Side-chain changes in a minibinder against a nucleotidyltransferase domain-containing protein

The target was a nucleotidyltransferase domain-containing protein from the Terrabacteria group.

Target sequence: MDTYGLREEVTAFIVDQARECGIAKVVLFGSRASGRFSEKSDIDLAVYGASFDRYIGILDESCPTLLTFDFVDMSQEVGEGLRERIAQEGVVLYEVCEL

Starting binder sequence: SMSFEELMRRELILARKHLGGLISESLTRAAASYIGFLARTSDDEDRVLRRALKNLRMQGVLSPEVEEKVKKLVKESFELAREYKAEQAQ

A model of the two together, with the target as the first chain:
């Protein structure tokens, strides 16, 4: 099982707060998603949907990690190259399931 | 006192002042929103600067000139955030 160097409680917090905030999707990208990371690498997250500011504020304040998050708000303009890399290399951590 | 809508308008004006013509208008708007948010929710200006620069690097628009302007933008965004907070406390 690939954890991308993240403790289970950190990944769970990312997912649980995305659900609580009504985020549509969260994608891990960057060095961790591509397997080119160290233990100190940032956590790069592409965040889809409304409530971006609320969600990232909770993660910055309360996630049980000393690692730095770097966020991309996918509801706003994203450079074409970056959007394509997220689509190609990204690992979906959470996506709302429409029933 | 200054409303949140006025704060957002002034943050966008700051971003256009420093980044207008150097990056697209759409990325300028995104940068204004992100940097404004970080300046309101963090006390660590140096850390906010590092996060802003990384965001723009990931977008593919960072250059020495853009970096210099982002430094000024972050400083001014913190000044604006402090003004807003002071008015809300009255």
């Amino acid at each position: 099982m690939d954890t991308y160097g993240l403790r289970e409680e950190v990944t769970a917090f990312i997912v649980d707060q995305a659900r609580e905030c009504g985020i549509a999707k969260v994608v891990l990208f960057g060095s961790r998603a591509s397997g080119r990371f160290s233990e100190k690498s940032d956590i790069d997250l592409a965040v889809y949907g409304a409530s971006f500011d609320r969600y990232i504020g909770i993660l910055d304040e309360s996630c049980p990690t000393l690692l730095t998050f770097d966020f991309v708000d996918m509801s706003q303009e994203v450079g074409e190259g970056l959007r394509e890399r997220i689509a190609q290399e990204g690992v979906v951590l959470y996506e709302v399931c429409e029933l | 006192s200054m409303s949140f809508e006025e704060l957002m308008r002034r943050e966008l004006i700051l971003a256009r002042k420093h980044l207008g013509g150097l990056i697209s208008e759409s990325l300028t708007r995104a940068a204004a929103s992100y940097i404004g948010f970080l300046a309101r929710t963090s006390d660590d200006e140096d850390r906010v600067l590092r996060r802003a620069l990384k965001n723009l690097r990931m977008q593919g628009v960072l250059s020495p000139e853009v970096e210099e302007k982002v430094k000024k933008l972050v400083k001014e965004s913190f000044e604006l955030a402090r003004e807003y907070k002071a008015e809300q406390a009255q």

All structures and changes in binding described here were computed by a predictive model, not measured in the lab.

The first variant, N55→Q in the binder's third helix, was predicted to bind much worse than the starting sequence. N55 had hydrogen-bonded to the backbone of target F71, and with glutamine the binder could not be placed reliably. Glutamine keeps the amide but is one carbon longer, so this backbone bond probably required a precise reach.

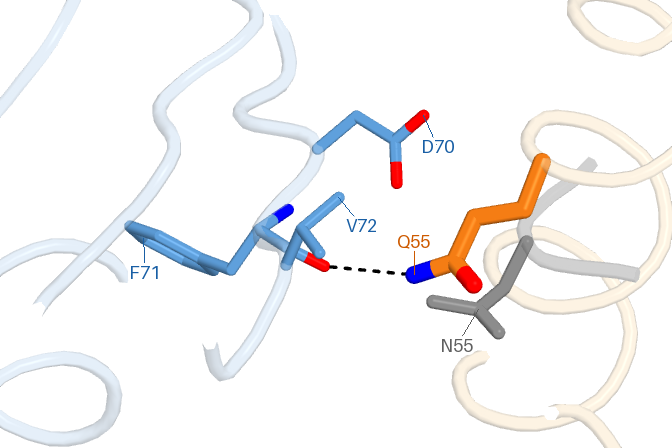
Binder N55→Q near target D70, F71 and V72, with the old side chain gray, the new one orange and target residues blue. Dashes in these pictures mark polar contacts in a single prediction; the text follows the consensus of the predictions, so the two can differ.

F37→Y, in the binder's second helix, was predicted to improve binding. Phenylalanine had rested against target D53, I56 and G57. Tyrosine stayed against I56 and G57 and added hydrogen bonds to D60 and the I56 backbone, suggesting that its hydroxyl anchored the ring. This variant became the parent sequence, the base for further mutations.

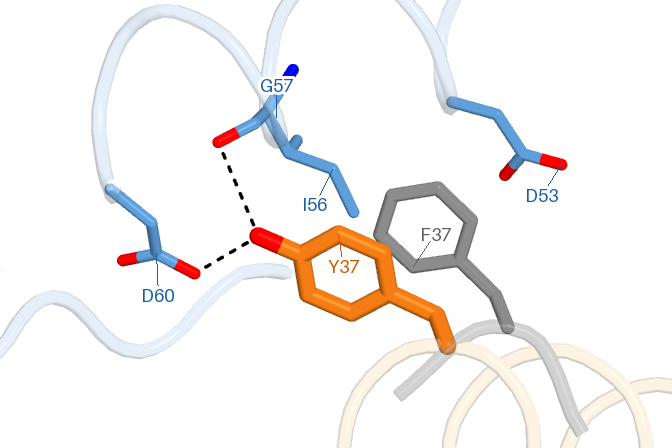
Binder F37→Y beside target D53, I56, G57 and D60.

In a binder loop, S24→K was predicted to impair binding severely. Serine had only grazed target E77, and the lysine variant had no dependable binding mode. A positive charge near glutamate might seem attractive, and so slight an original contact did not explain the loss.

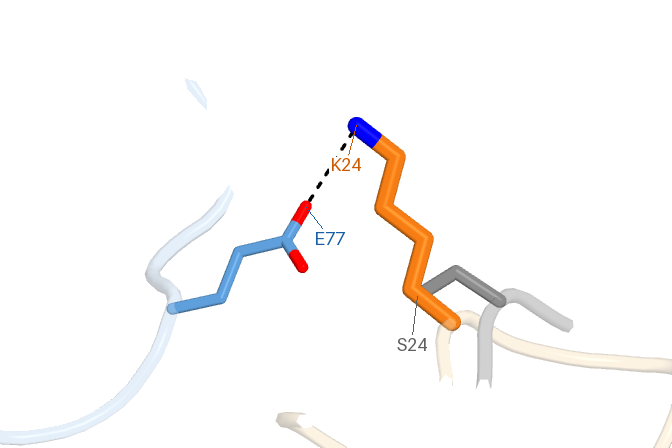
Binder S24→K beside target E77.

The double mutation Y37→H/R51→L was predicted to bind far worse. Binder R51, in the third helix, had formed a salt bridge with target D60, leaned on T68 and hydrogen-bonded to the F69 backbone. No convincing complex emerged, perhaps because Y37 and R51, both partners of D60, changed together.

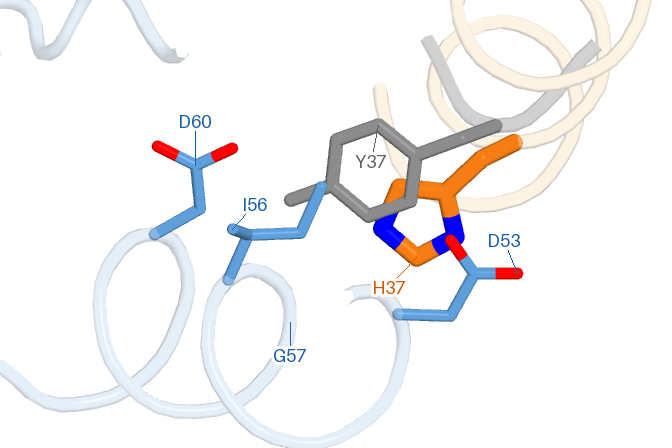
Binder Y37→H with target D53, I56, G57 and D60.

R51→E alone was also predicted to impair binding greatly, leaving the binder's position uncertain. Glutamate reversed the charge that had paired with target D60, so repulsion plausibly replaced attraction.

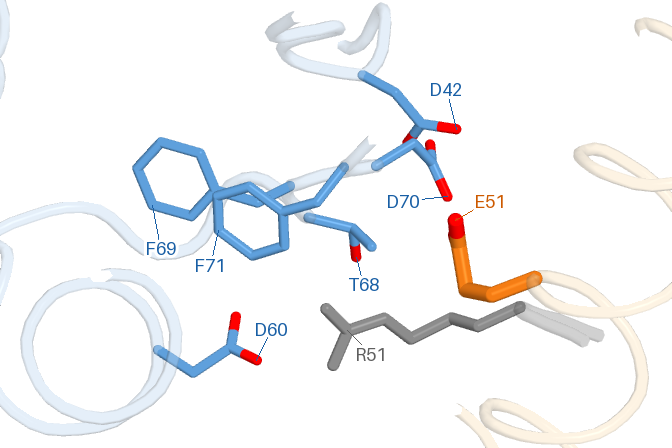
Binder R51→E with target D42, D60, T68, F69, D70 and F71.

With R47→E/R51→M in the third helix, the variant was predicted to bind much worse. Binder R47 had hydrogen-bonded to target T68, and uncharged methionine could not reproduce the salt bridge from R51 to target D60. The complex was unresolved, consistent with an acidic surface favoring positive charge, though the mutations' effects could not be separated.

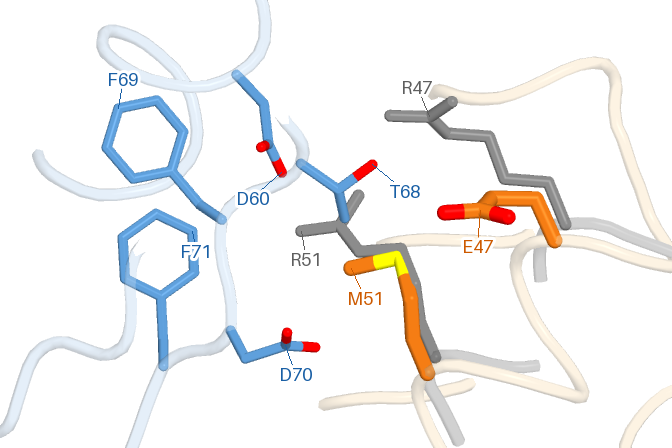
Binder R47→E/R51→M with target D60, T68, F69, D70 and F71.

E11→F/F78→M, in the binder's first and fourth helices, was predicted to improve binding greatly. Neither position touched the target consistently before or after, but binder R40 gained a salt bridge with target D53. The mutations may have adjusted how the helices sat together, although the contacts revealed neither the mechanism nor which one mattered. Both joined Y37 in the parent sequence.

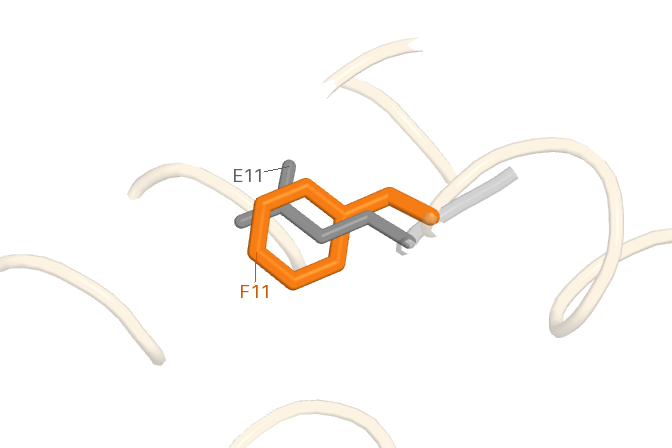
Binder E11→F, with no target residue close enough to be drawn.

M58→W, in the third helix, was predicted to bind far worse. Methionine had nestled against target F29 and L82, whereas tryptophan met G30, L82 and R85, and the binder shifted. Binder S26, L27 and A30 lost their original packing around target Q76 and E77, while different contacts with E77 formed. The rigid ring was probably too bulky for the space methionine had filled.

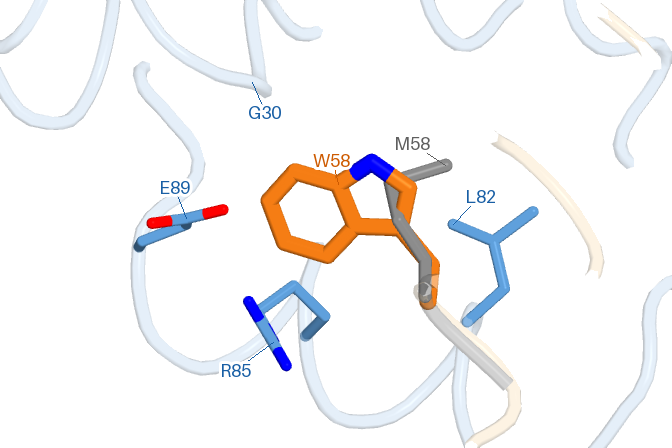
Binder M58→W with target G30, L82, R85 and E89.

Y37→V/R51→K was predicted to impair binding strongly. Lysine preserved the bonds to target D60 and the F69 backbone but no longer lay against T68, which also lost its hydrogen bond from binder R47. Valine touched target D53 and I56 without tyrosine's hydrogen bonds. Retained charge and a new contact between binder Y34 and target F52 apparently could not compensate.

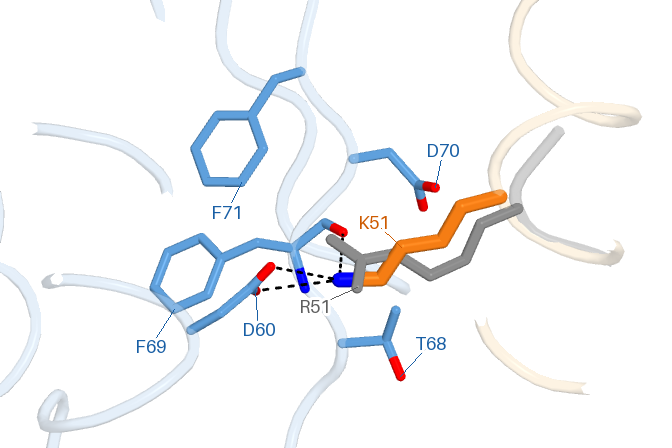
Binder R51→K with target D60, T68, F69, D70 and F71.

The third-helix variant K54→Y was predicted to bind much worse. Lysine had formed salt bridges with target D42, D44 and D70, and no reliable arrangement was found with tyrosine. A neutral aromatic ring was likely a poor substitute for a flexible, positive side chain among clustered carboxylates.

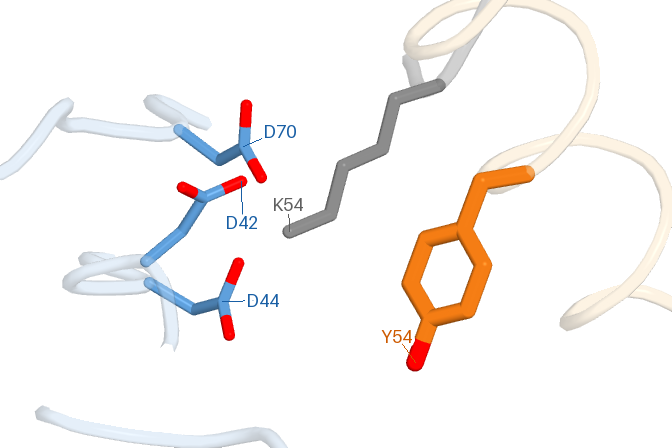
Binder K54→Y beside target D42, D44 and D70.

Combining R51→K/K54→N was predicted to impair binding sharply. Binder K51 still engaged target D60 and F69, but N54 offered only a hydrogen bond to target D70 in place of the salt bridges. Binder Y37 also exchanged its hydrogen bonds to target I56 and D60 for one to the G57 backbone. Lost charge probably contributed, though neither mutation was tested alone.

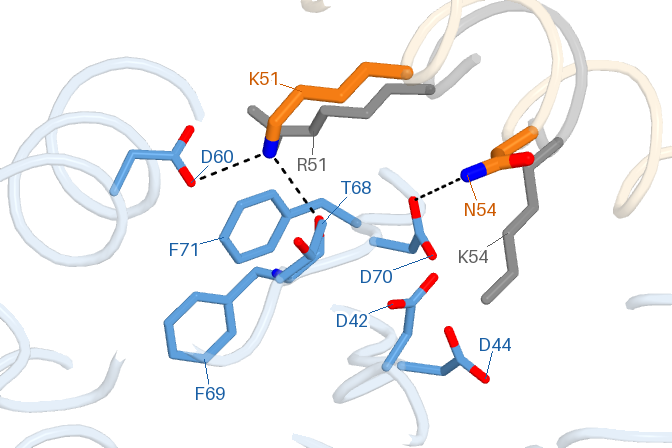
Binder R51→K/K54→N with target D42, D44, D60, T68, F69, D70 and F71.

The reversion Y37→F was predicted to bind worse than the parent sequence. Phenylalanine settled against target F52, I56 and F71 without the hydrogen bonds to I56 and D60, and binder R40 lost its salt bridge with target D53. This again suggested that the hydroxyl held the ring in a useful position.

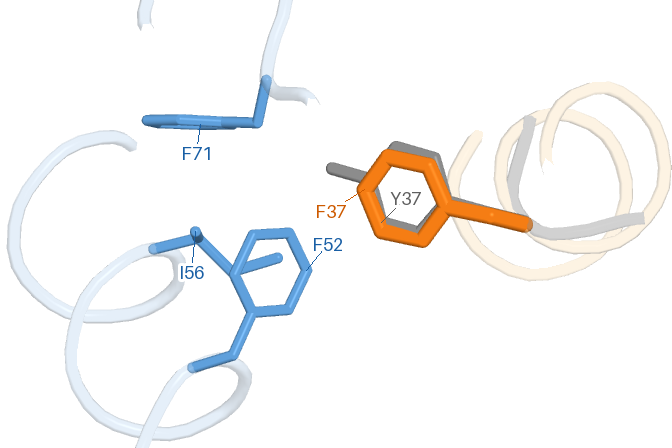
Binder Y37→F beside target F52, I56 and F71.

Y34→V/K54→Y was predicted to bind far worse, with no trustworthy placement on the target. Binder Y34, in the second helix, had lain against target I56 and F71 and hydrogen-bonded to the F71 backbone. Valine lacks that reach, but K54→Y had been damaging by itself, so valine's share was unclear.

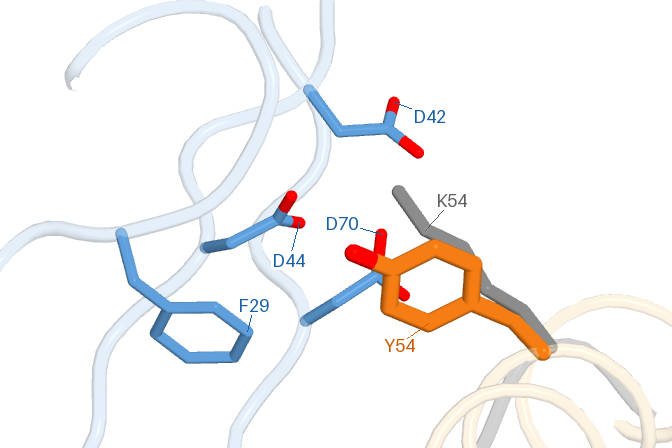
Binder K54→Y with target F29, D42, D44 and D70.

K54→M/M58→I was predicted to impair binding heavily, and the binder found no well-defined position. Methionine approximated lysine's shape without the charge suited to the target's aspartates. Branched isoleucine may also have fitted poorly against target F29 and L82.

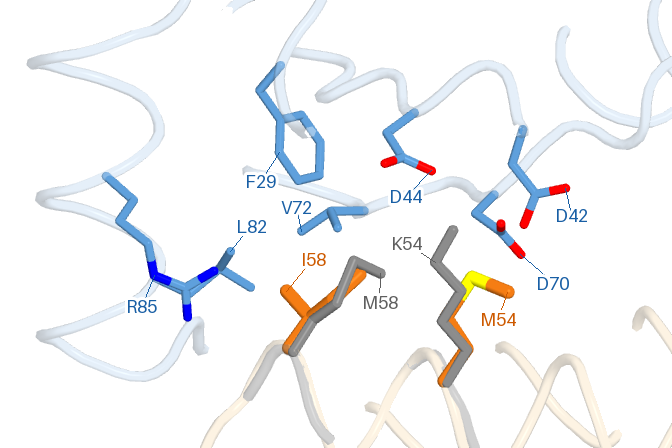
Binder K54→M/M58→I with target F29, D42, D44, D70, V72, L82 and R85.

The variant carrying R51→N/K54→Y was predicted to bind much worse. It removed the positive charges facing target D60 and the cluster of D42, D44 and D70. No credible complex resulted, as with K54→Y alone, so little could be inferred about asparagine.

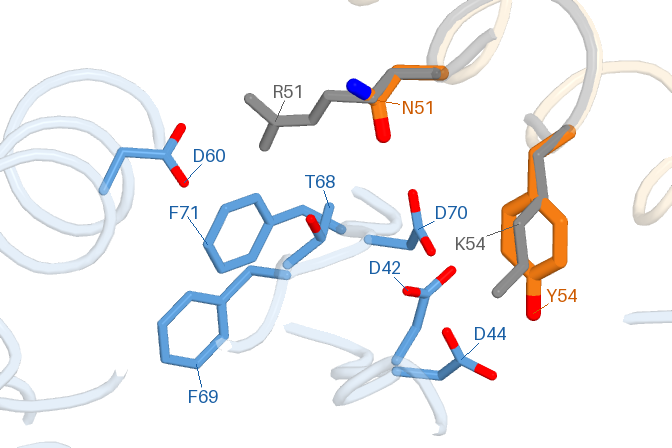
Binder R51→N/K54→Y with target D42, D44, D60, T68, F69, D70 and F71.

Y34→F was predicted to impair binding severely. Phenylalanine retained the ring that had contacted target I56 and F71, yet the binding mode became uncertain. Since only the hydroxyl was removed, its hydrogen bond to the F71 backbone appeared to be an important anchor.

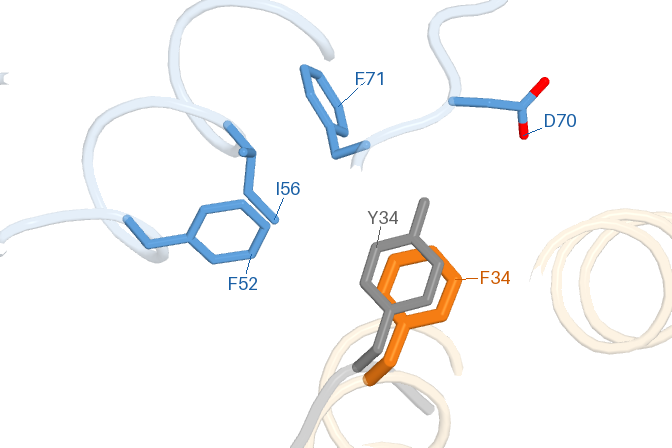
Binder Y34→F with target F52, I56, D70 and F71.

In the second helix, S26→Q/A30→H was predicted to bind far worse. The small serine and alanine had sat against target E77 and Q76, respectively. The variant could not be positioned with confidence, possibly because one or both larger side chains crowded this target loop.

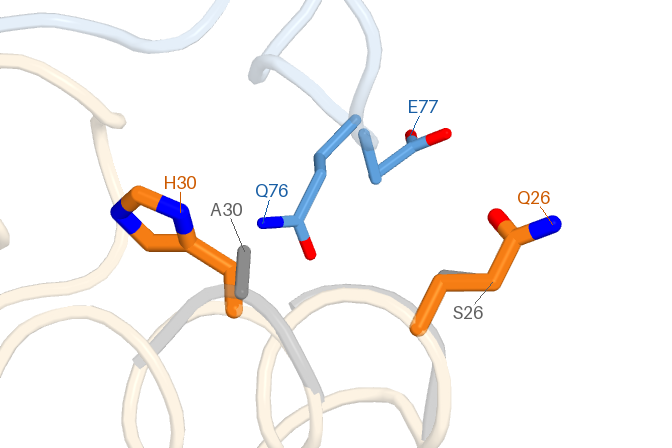
Binder S26→Q/A30→H beside target Q76 and E77.

Y37→F/M58→L was predicted to impair binding greatly. Binder F37 touched target F52 and I56 without hydrogen bonds, while L58 kept target F29 and L82 and reached R85. Binder S26, L27 and A30 lost their packing against target E77 and Q76. Because Y37→F alone had cost less, leucine probably added to the damage despite being hydrophobic.

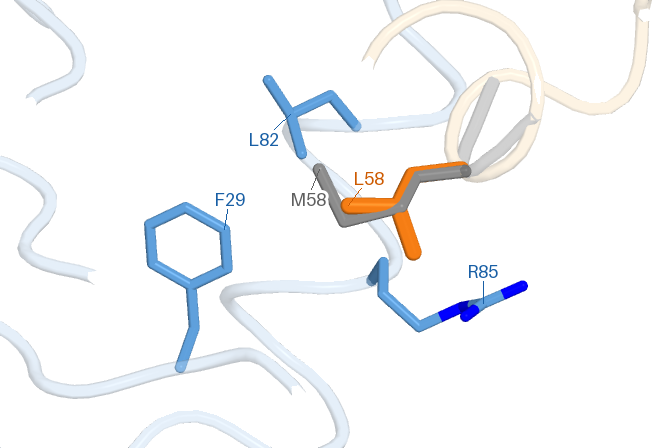
Binder M58→L with target F29, L82 and R85.

S26→G, in the second helix, was predicted to bind better. Serine had pressed against target E77, whereas glycine only brushed it. Meanwhile, binder S24 gained a hydrogen bond to E77, and binder L27 reached target V78. Removing the side chain may have let its neighbors settle against the loop, and the mutation was kept.

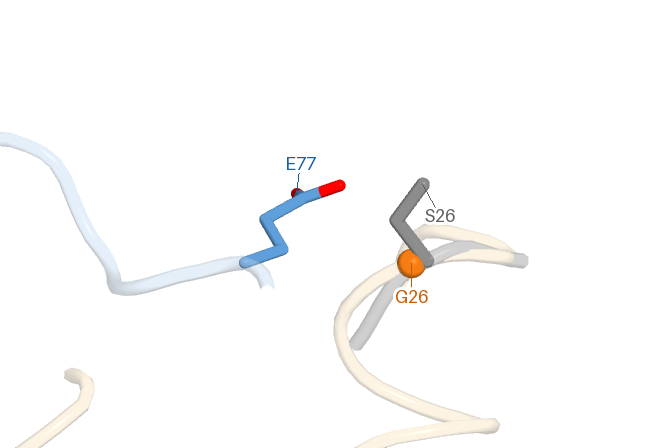
Binder S26→G beside target E77.

The best design overall carried E11→F/S26→G/F37→Y/F78→M. It had a confidently modelled interface and was predicted to bind much better than the starting sequence.

Final binder sequence: SMSFEELMRRFLILARKHLGGLISEGLTRAAASYIGYLARTSDDEDRVLRRALKNLRMQGVLSPEVEEKVKKLVKESMELAREYKAEQAQ

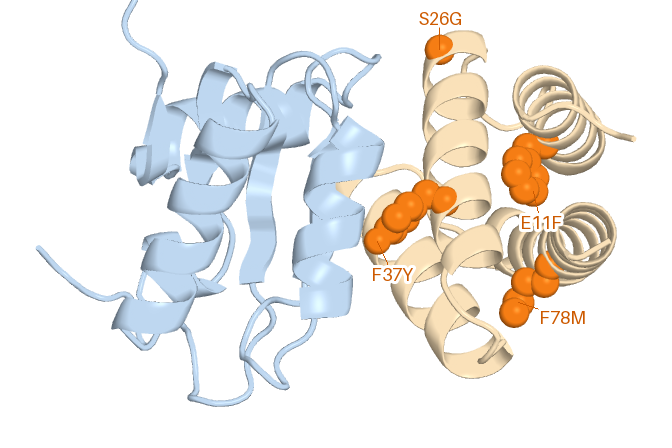
The final complex, with the target pale blue, the binder pale orange and side chains that differ from the start as orange spheres.

Against this target, the predictions favored positive charge along the binder's third helix: arginine at 51 for target D60, and lysine at 54 for target D42, D44 and D70. They favored tyrosine at binder positions 34 and 37, combining ring packing around target I56 with hydrogen bonds, and asparagine at 55 for the target F71 backbone. Flexible methionine at 58 suited target F29 and L82. Binder R40, R47 and Q59 supplied further polar contacts, though none was tested alone.

Near target Q76 to V78, the predictions preferred small binder residues, namely S24, G26 and A30, alongside the packing of L27. Away from the interface, they favored binder F11 and M78 as a pair. They argued against neutralizing or reversing the interface's positive charges, dropping either tyrosine hydroxyl, adding bulk beside the target loop or at binder position 58, and assuming that a similar side chain, such as glutamine for asparagine, would do the same job.